# A nanobody against the helix and strand of a DUF952 protein

A glutamate on a short helix is the landmark of this site on the DUF952 domain-containing protein from Cytophagales. Two phenylalanines lie near it, and the surface continues across a loop threonine and a tyrosine to a strand bearing two leucines. All structures and outcomes described here are a model's predictions, and none has been checked by experiment.

The target sequence is: MIYHIVPSTYWATFEDKPAYFSETFEAETFIHCSLQEQVAGVLERYYVGVTGLVLLHIDESKLTSTLLYEPAPHNGELFPHIYGGINREAVVEVTPLS

The starting nanobody is: QVQLVESGGALVQPGGSLRLSCAASGFTGEPLNERWYRQAPGKEREWVAGIYVIRDSTSYEDSVEGRFTISRDDARNTVYLQMNSLKPEDTAVYYCTKKVLDPKRRRVYDYWGQGTQVTVSS

Modelled complex:
């Protein structure tokens, strides 16, 4: 299981779409994801004071796009990166973060 | 073995036009994006325009939007940058790039061309 942090308002714009793409997908070429134990650190590092977030719970076995684990620039820790859209079937749960 | 070769750079008058070409050869894998960057003397390299394959979209840096157009000819495996209404501040070496996913090696590769010089007379 891997996880993606996204504003609920942005996530809602994909309700009728076959696949989800993050706001930064064109700039970065991949969708940032996290392992369960990495989520708290990502929130602290990049989302201080941000409200209206949801956590997408993603079943890796249902992904249709390539998943790579690549080092983060800040410390070399490996993070899951999805090189394509997230198909809706792979999103198995959506939970509020705030 | 991937090669990117830019061509079309020249000396032009302000207000003129140029079309840059970026011919790609030898790549294997899934193309993710194709971009143009430029670097003026004494400045940092900056992004100019991009084609994003999966989203089938293009985007431009603010100062060139409306003047520059990126396009692709799949049959020739070539990306173009049409540059209109050229200004002295567009003077730079222009580089094309290609980001490719190799699913067998589970890696992403960035390829860069050697660059082509564009000079808008001052």
């Amino acid at each position: 299981m891997i996880y993606h942090i996204v504003p609920s308002t942005y996530w809602a714009t994909f309700e009728d779409k076959p696949a989800y793409f993050s706001e930064t997908f064109e700039a970065e070429t991949f969708i940032h994801c996290s392992l369960q134990e990495q989520v708290a650190g990502v929130l602290e590092r990049y989302y201080v004071g941000v409200t209206g977030l949801v956590l997408l719970h993603i079943d890796e076995s249902k992904l249709t796009s390539t998943l790579l684990y690549e080092p983060a620039p800040h410390n070399g820790e490996l993070f899951p990166h999805i090189y394509g859209g997230i198909n809706r079937e792979a999103v198995v749960e959506v939970t509020p973060l705030s | 073995q991937v090669q990117l070769v830019e061509s079309g750079g020249a000396l032009v008058q302000p207000g003129g036009s140029l079309r840059l070409s970026c011919a790609a050869s030898g790549f294997t894998g899934e193309p993710l994006n194709e971009r143009w960057y430029r670097q003026a003397p004494g400045k940092e390299r900056e992004w100019v325009a991009g084609i994003y394959v999966i989203r089938d979209s293009t985007s431009y840096e603010d100062s060139v939007e409306g003047r520059f157009t990126i396009s692709r000819d799949d049959a020739r495996n070539t990306v173009y940058l049409q540059m209109n209404s050229l200004k002295p501040e567009d003077t730079a070496v222009y580089y094309c790039t290609k980001k490719v996913l190799d699913p067998k090696r589970r890696r992403v590769y960035d390829y860069w061309g050697q660059g082509t010089q564009v000079t808008v007379s001052s």

Numbering runs sequentially along each chain and follows no antibody scheme. At the start, the binder's CDR1 meets target E26 (the landmark glutamate), A27, T29 and Y83. CDR2 covers target F21, F25 and E26, while CDR3 reaches target T29, T66, L67, L68 and Y83. Each round alters the running best, initially this starting design, and is compared with it.

## The flanks of the site and the helix backbone

Round 1 combines S59->W in CDR2 with V108->H in CDR3, and the variant is far less likely to bind, by the model. Binder S59 only grazes target E26, whereas V108 rests against target Y83. After the substitutions, the nanobody cannot be placed reliably. Bulk near the helix or polarity against the tyrosine could be responsible.

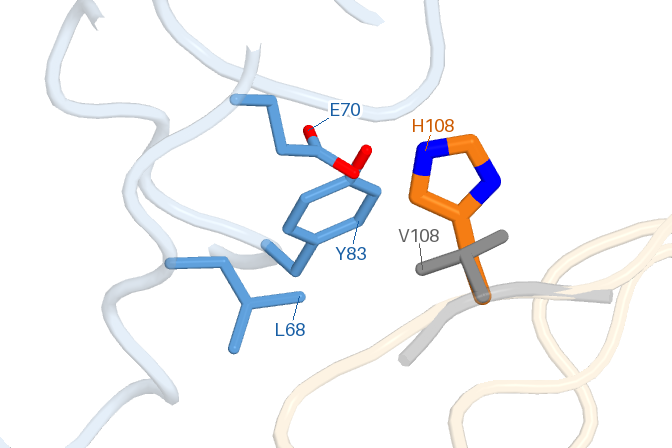
V108->H is overlaid on the earlier pose near target L68, E70 and Y83, with the old side chain gray, the new one orange and target residues blue. Throughout, dashed lines are the polar contacts of just the one model drawn; only those that persist from model to model count as bonds in the text.

Round 2 makes two CDR3 substitutions, R106->F and V108->M, with a result far inferior by the score. Binder R106 hydrogen-bonds to the backbone of target L67 and lies against L68, while V108 meets target Y83. The variant has no dependable pose. Phenylalanine cannot form that bond and methionine is longer than valine, but their effects cannot be separated here.

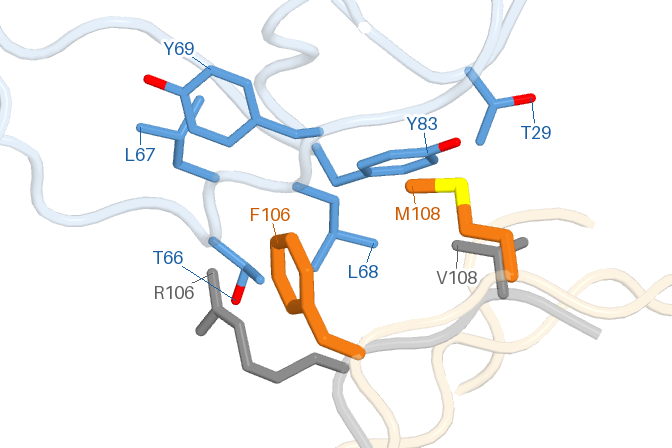
R106->F and V108->M are overlaid on the earlier pose near target L67, L68 and Y83.

In round 3, R35->Y in CDR1 leaves the design much less likely to bind, by the model. The arginine donates hydrogen bonds to the backbone of target E26 and A27, and with tyrosine no convincing complex emerges. A flexible, positively charged side chain probably suits these helix carbonyls in a way that a rigid ring cannot.

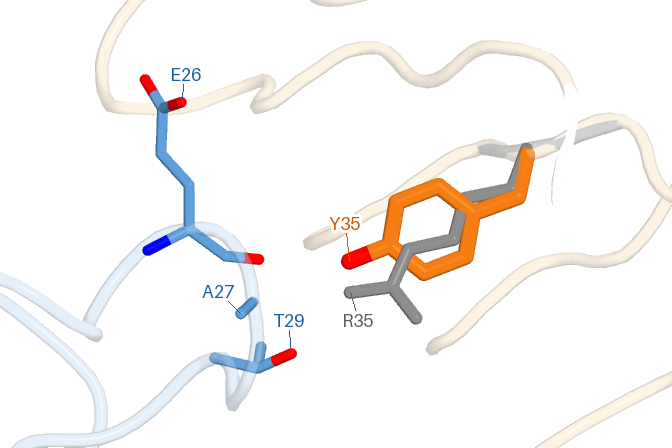
R35->Y is overlaid on the earlier pose beside target E26, A27 and T29.

## The helix face and its surroundings

Round 4 tries S57->T in CDR2, which is about level by the score. Both side chains offer a hydroxyl to target E26, so that hydrogen bond persists, and binder R35 adds one to target T29. The extra methyl group brings no evident benefit here, and the starting design remains the running best.

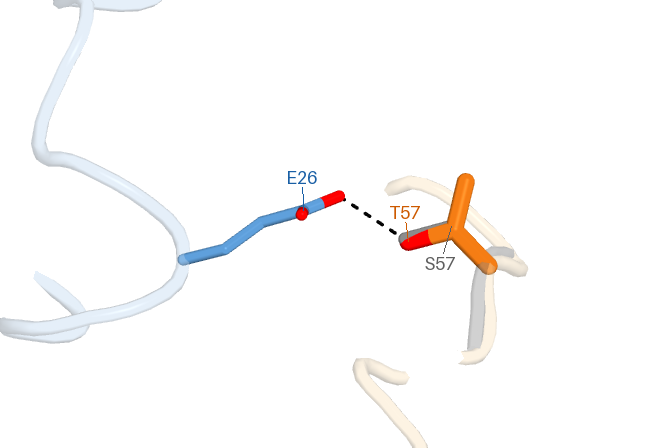
S57->T is shown with target E26.

Round 5 introduces R55->L in CDR2, and the model rates the variant more likely to bind. Like the arginine, the leucine lies against target F21 and F25, and it also touches E26. The hydrogen bond to that glutamate passes from binder S57 to S59. A nonpolar side chain plausibly covers the two rings without the cost of partly burying a charge. L55 is carried forward.

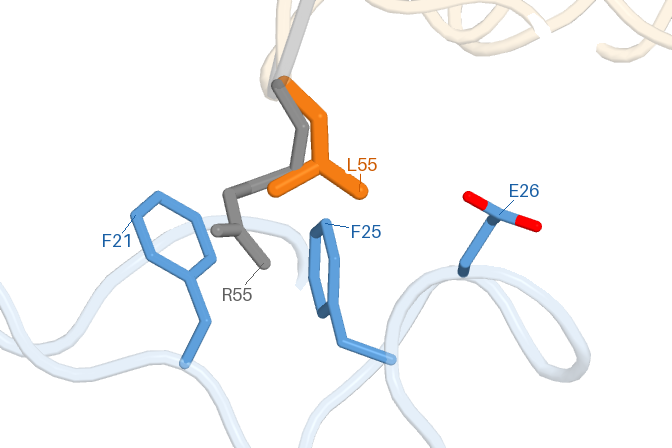
R55->L is shown with target F21, F25 and E26.

Round 6, R107->L in CDR3, is inferior by the score. The arginine merely brushes target L68, and the leucine keeps no lasting contact with the target. Such marginal contacts do not explain the decline.

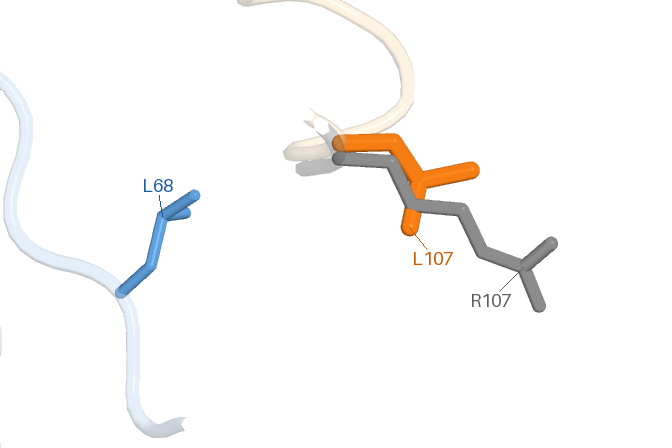
R107->L appears beside target L68.

Round 7 tests R35->W in CDR1, and binding becomes far less likely, by the model. The hydrogen bonds to the backbone of target E26 and A27 disappear, the tryptophan finds no stable partner, and binder S59 loses its bond to E26. Both aromatic replacements thus fare badly, suggesting that size cannot stand in for arginine's reach and hydrogen-bond donors.

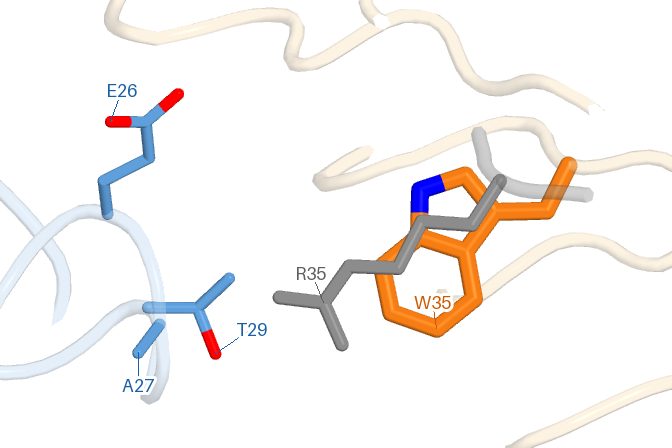
R35->W is shown with target E26, A27 and T29.

Round 8 makes Y52->N in CDR2, which is superior by the score and joins the running best. The tyrosine simply leans on target E26, whereas the asparagine keeps that contact and hydrogen-bonds to the backbone of F25 and E26. Binder S57 takes back the E26 bond from S59, R35 loses its bond to the E26 backbone, and K99 leaves target T29. A small amide fitted closely to the helix appears to outweigh these losses.

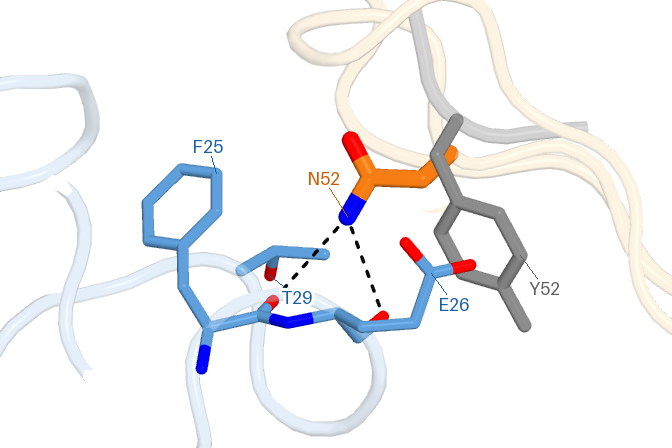
Y52->N is shown with target F25, E26 and T29.

## The strand and the neighbouring loops

In round 9, R106->V in CDR3 leaves the design about as likely to bind, by the model. Valine gives up the hydrogen bond to the backbone of target L67 and scarcely reaches L68. The arginine's contacts with the strand therefore seem to contribute little, although R106 stays in the running best.

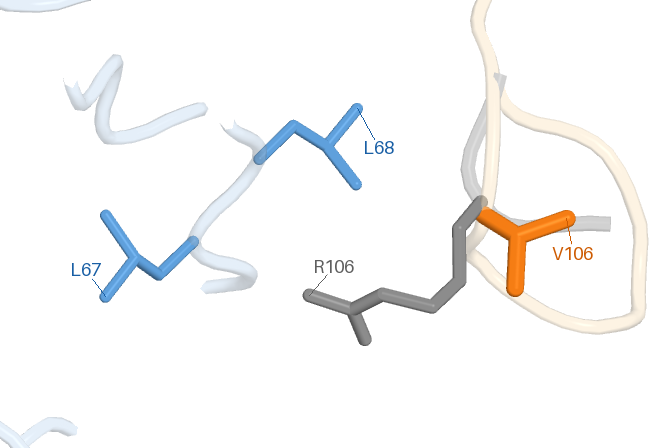
R106->V appears beside target L67 and L68.

Round 10 places L32->D in CDR1, and the variant is far inferior by the score. In the running best, the leucine sits against target Y83; with aspartate, the model settles on no trustworthy arrangement. The likely reason is that a carboxylate is costly to remove from water and makes a poor partner for an aromatic face.

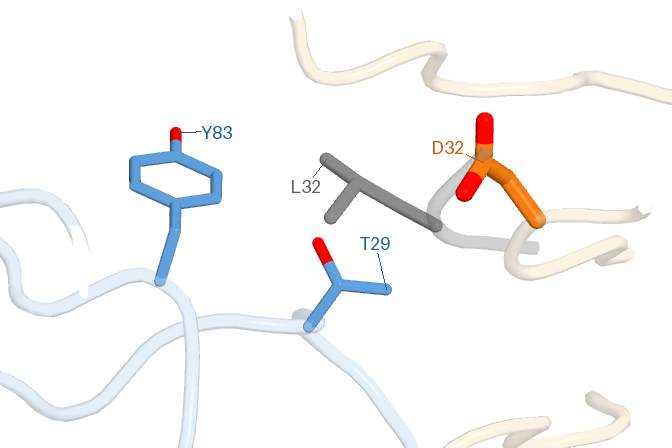
L32->D is shown with target T29 and Y83.

Round 11 pairs S57->N in CDR2 with L101->K in CDR3, making binding much less likely, by the model. Beforehand, binder S57 hydrogen-bonds to target E26 and L101 rests on target T66. Afterwards, the nanobody's position is uncertain. The longer amide may misfit the glutamate, or the lysine may put charge where a nonpolar contact is favored.

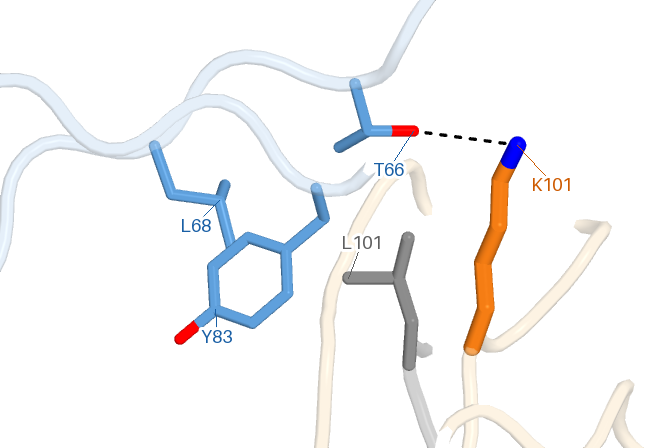
L101->K is shown with target T66, L68 and Y83.

Round 12 tries R106->M in CDR3, and the design is essentially unchanged by the score. Methionine trades the bond to the backbone of target L67 for contact with T66, while still lying against L68. As with valine, that bond looks dispensable. The substitution is not retained.

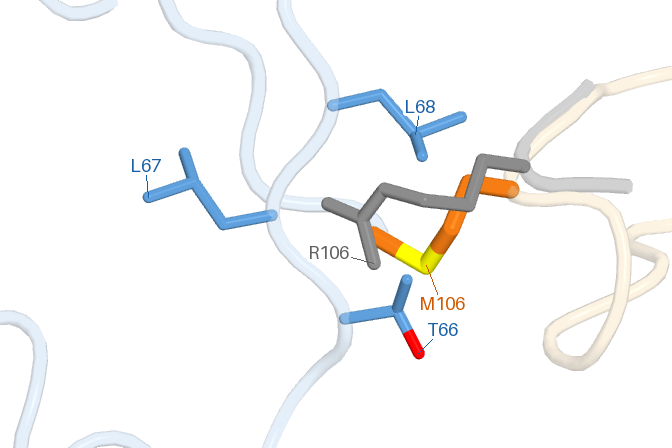
R106->M appears beside target T66, L67 and L68.

## Across the site from the phenylalanine pair

Round 13 introduces I54->G in CDR2, giving a design less likely to bind, by the model. Isoleucine fits against target F21 and F25, which glycine hardly reaches. Binder S57 also loses its bond to target E26, although K99 regains contact with T29. Lost nonpolar contact is the simplest explanation, perhaps compounded by a more flexible loop.

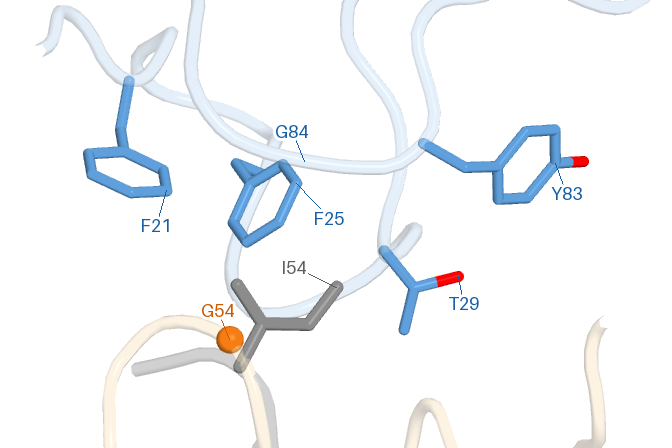
I54->G is shown with target residues including F21, F25 and Y83.

Round 14 combines S57->Y in CDR2 with L101->D in CDR3 and is far inferior by the score. The binder's small hydroxyl at target E26 and its leucine at target T66 are both replaced, and no reliable pose remains. As in round 11, a larger residue at 57 arrives with a charge at 101, so neither can be blamed alone.

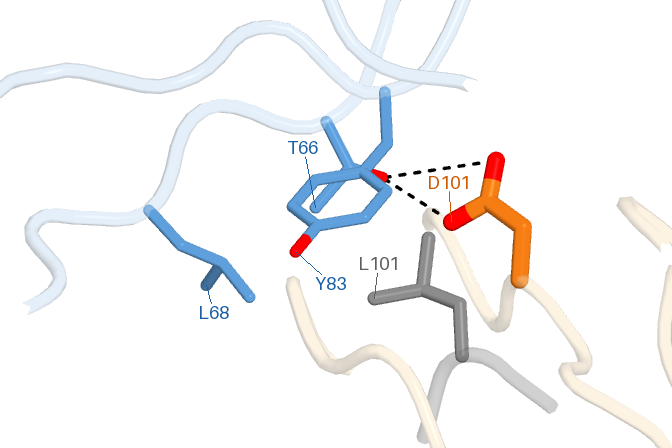
L101->D is shown with target T66, L68 and Y83.

With L55->D in CDR2, round 15 yields a variant far less likely to bind, by the model. The leucine covers target F21, F25 and E26, whereas the aspartate variant cannot be positioned with confidence. A negative charge would suit the rings poorly and could repel the glutamate. This fits the order seen at this position: leucine, then arginine with its long aliphatic stem, and apparently aspartate last.

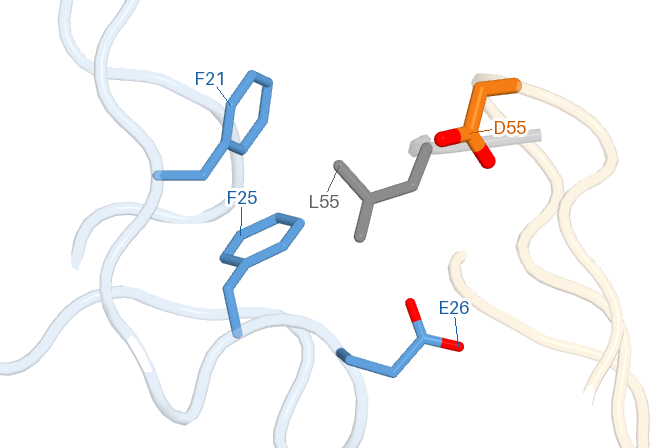
L55->D is overlaid on the earlier pose near target F21, F25 and E26.

Round 16 makes I54->V and S57->T together in CDR2, and the pair is superior by the score. Valine keeps isoleucine's contacts with target F21 and F25, and threonine keeps serine's hydrogen bond to E26, so the contacts do not account for the gain. Threonine alone is neutral in round 4, but in a different background, which leaves the credit unresolved. Both substitutions enter the running best.

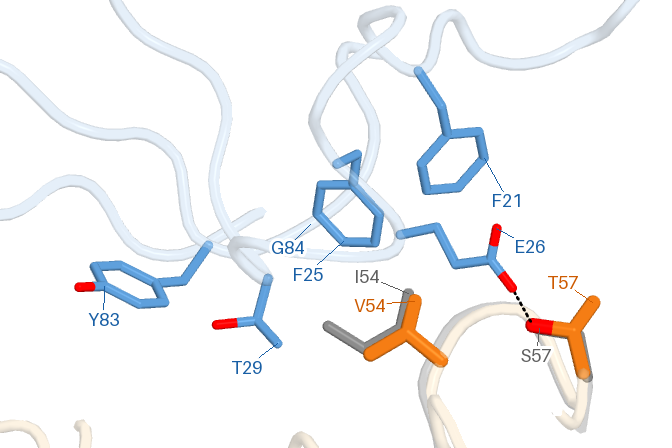
I54->V and S57->T are shown with target residues including F21, F25 and E26.

Round 17 applies N52->Y in CDR2, and the model finds binding far less likely. Tyrosine still touches target E26 but forfeits the bonds to the backbone of F25 and E26. Elsewhere, binder N33 switches from packing against target T29 to hydrogen-bonding with it, and R35 and S59 regain their bonds to E26. These evidently do not compensate, reinforcing the inference from round 8 that the asparagine's fit to the backbone matters more.

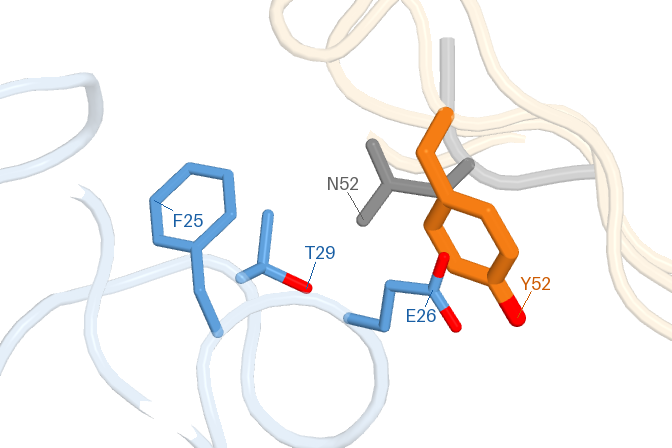
N52->Y is shown with target F25, E26 and T29.

Round 18 joins R106->H with V108->I in CDR3, and the outcome is inferior by the score. Histidine stays against target L68 without bonding to L67, while isoleucine keeps target Y83 and also reaches L68. Since rounds 9 and 12 lose the L67 bond harmlessly, crowding by isoleucine or an awkward histidine ring is a likelier cause, though neither is tested alone.

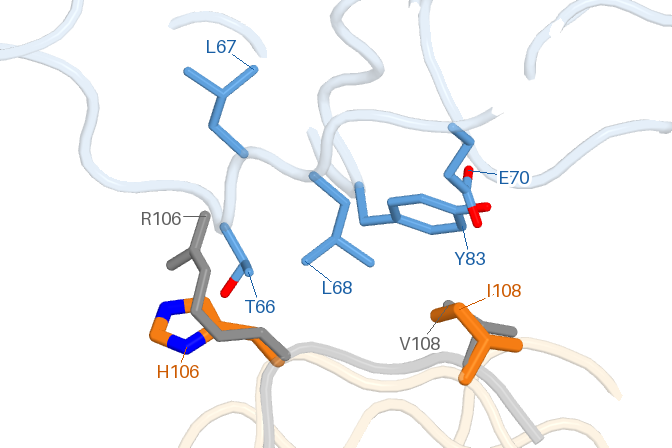
R106->H and V108->I are shown with target residues including L67, L68 and Y83.

## The interface as a whole

The overall best is the design from round 16, carrying Y52->N, I54->V, R55->L and S57->T, all in CDR2. By the model, it is far more likely to bind than the start, and its interface is predicted with moderate confidence.

Its sequence is: QVQLVESGGALVQPGGSLRLSCAASGFTGEPLNERWYRQAPGKEREWVAGINVVLDTTSYEDSVEGRFTISRDDARNTVYLQMNSLKPEDTAVYYCTKKVLDPKRRRVYDYWGQGTQVTVSS

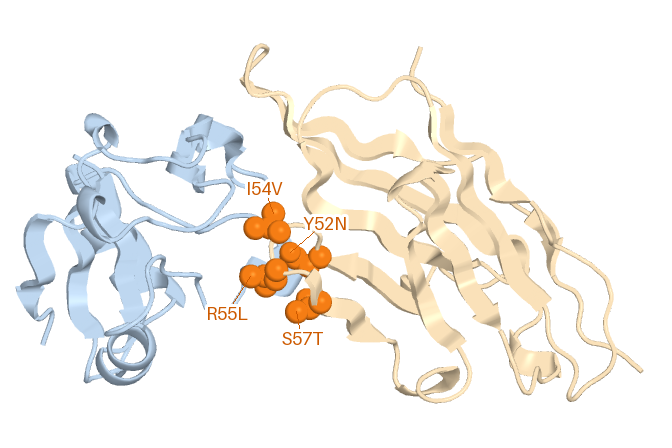
The whole final complex is shown with the target pale blue, the binder pale orange and the side chains that differ from the start as orange spheres.

The predictions favor a binder that meets the target helix with well-placed hydrogen-bond donors: arginine at 35 for the backbone of A27, asparagine at 52 for the backbone of F25 and E26, and a small hydroxyl side chain at 57 for E26. Around these they favor aliphatic residues, with valine or isoleucine at 54 and leucine at 55 over target F21 and F25, and leucine at 32 against target Y83. Leucine at 101 and valine at 108 appear worth keeping, although the evidence comes only from paired substitutions. Binder position 106 is more permissive, accepting arginine, valine or methionine.

The predictions argue against aromatic residues at binder position 35, tyrosine at 52, glycine at 54, leucine at 107 and aspartate at 32 or 55, where its charge would face the target's aromatic rings.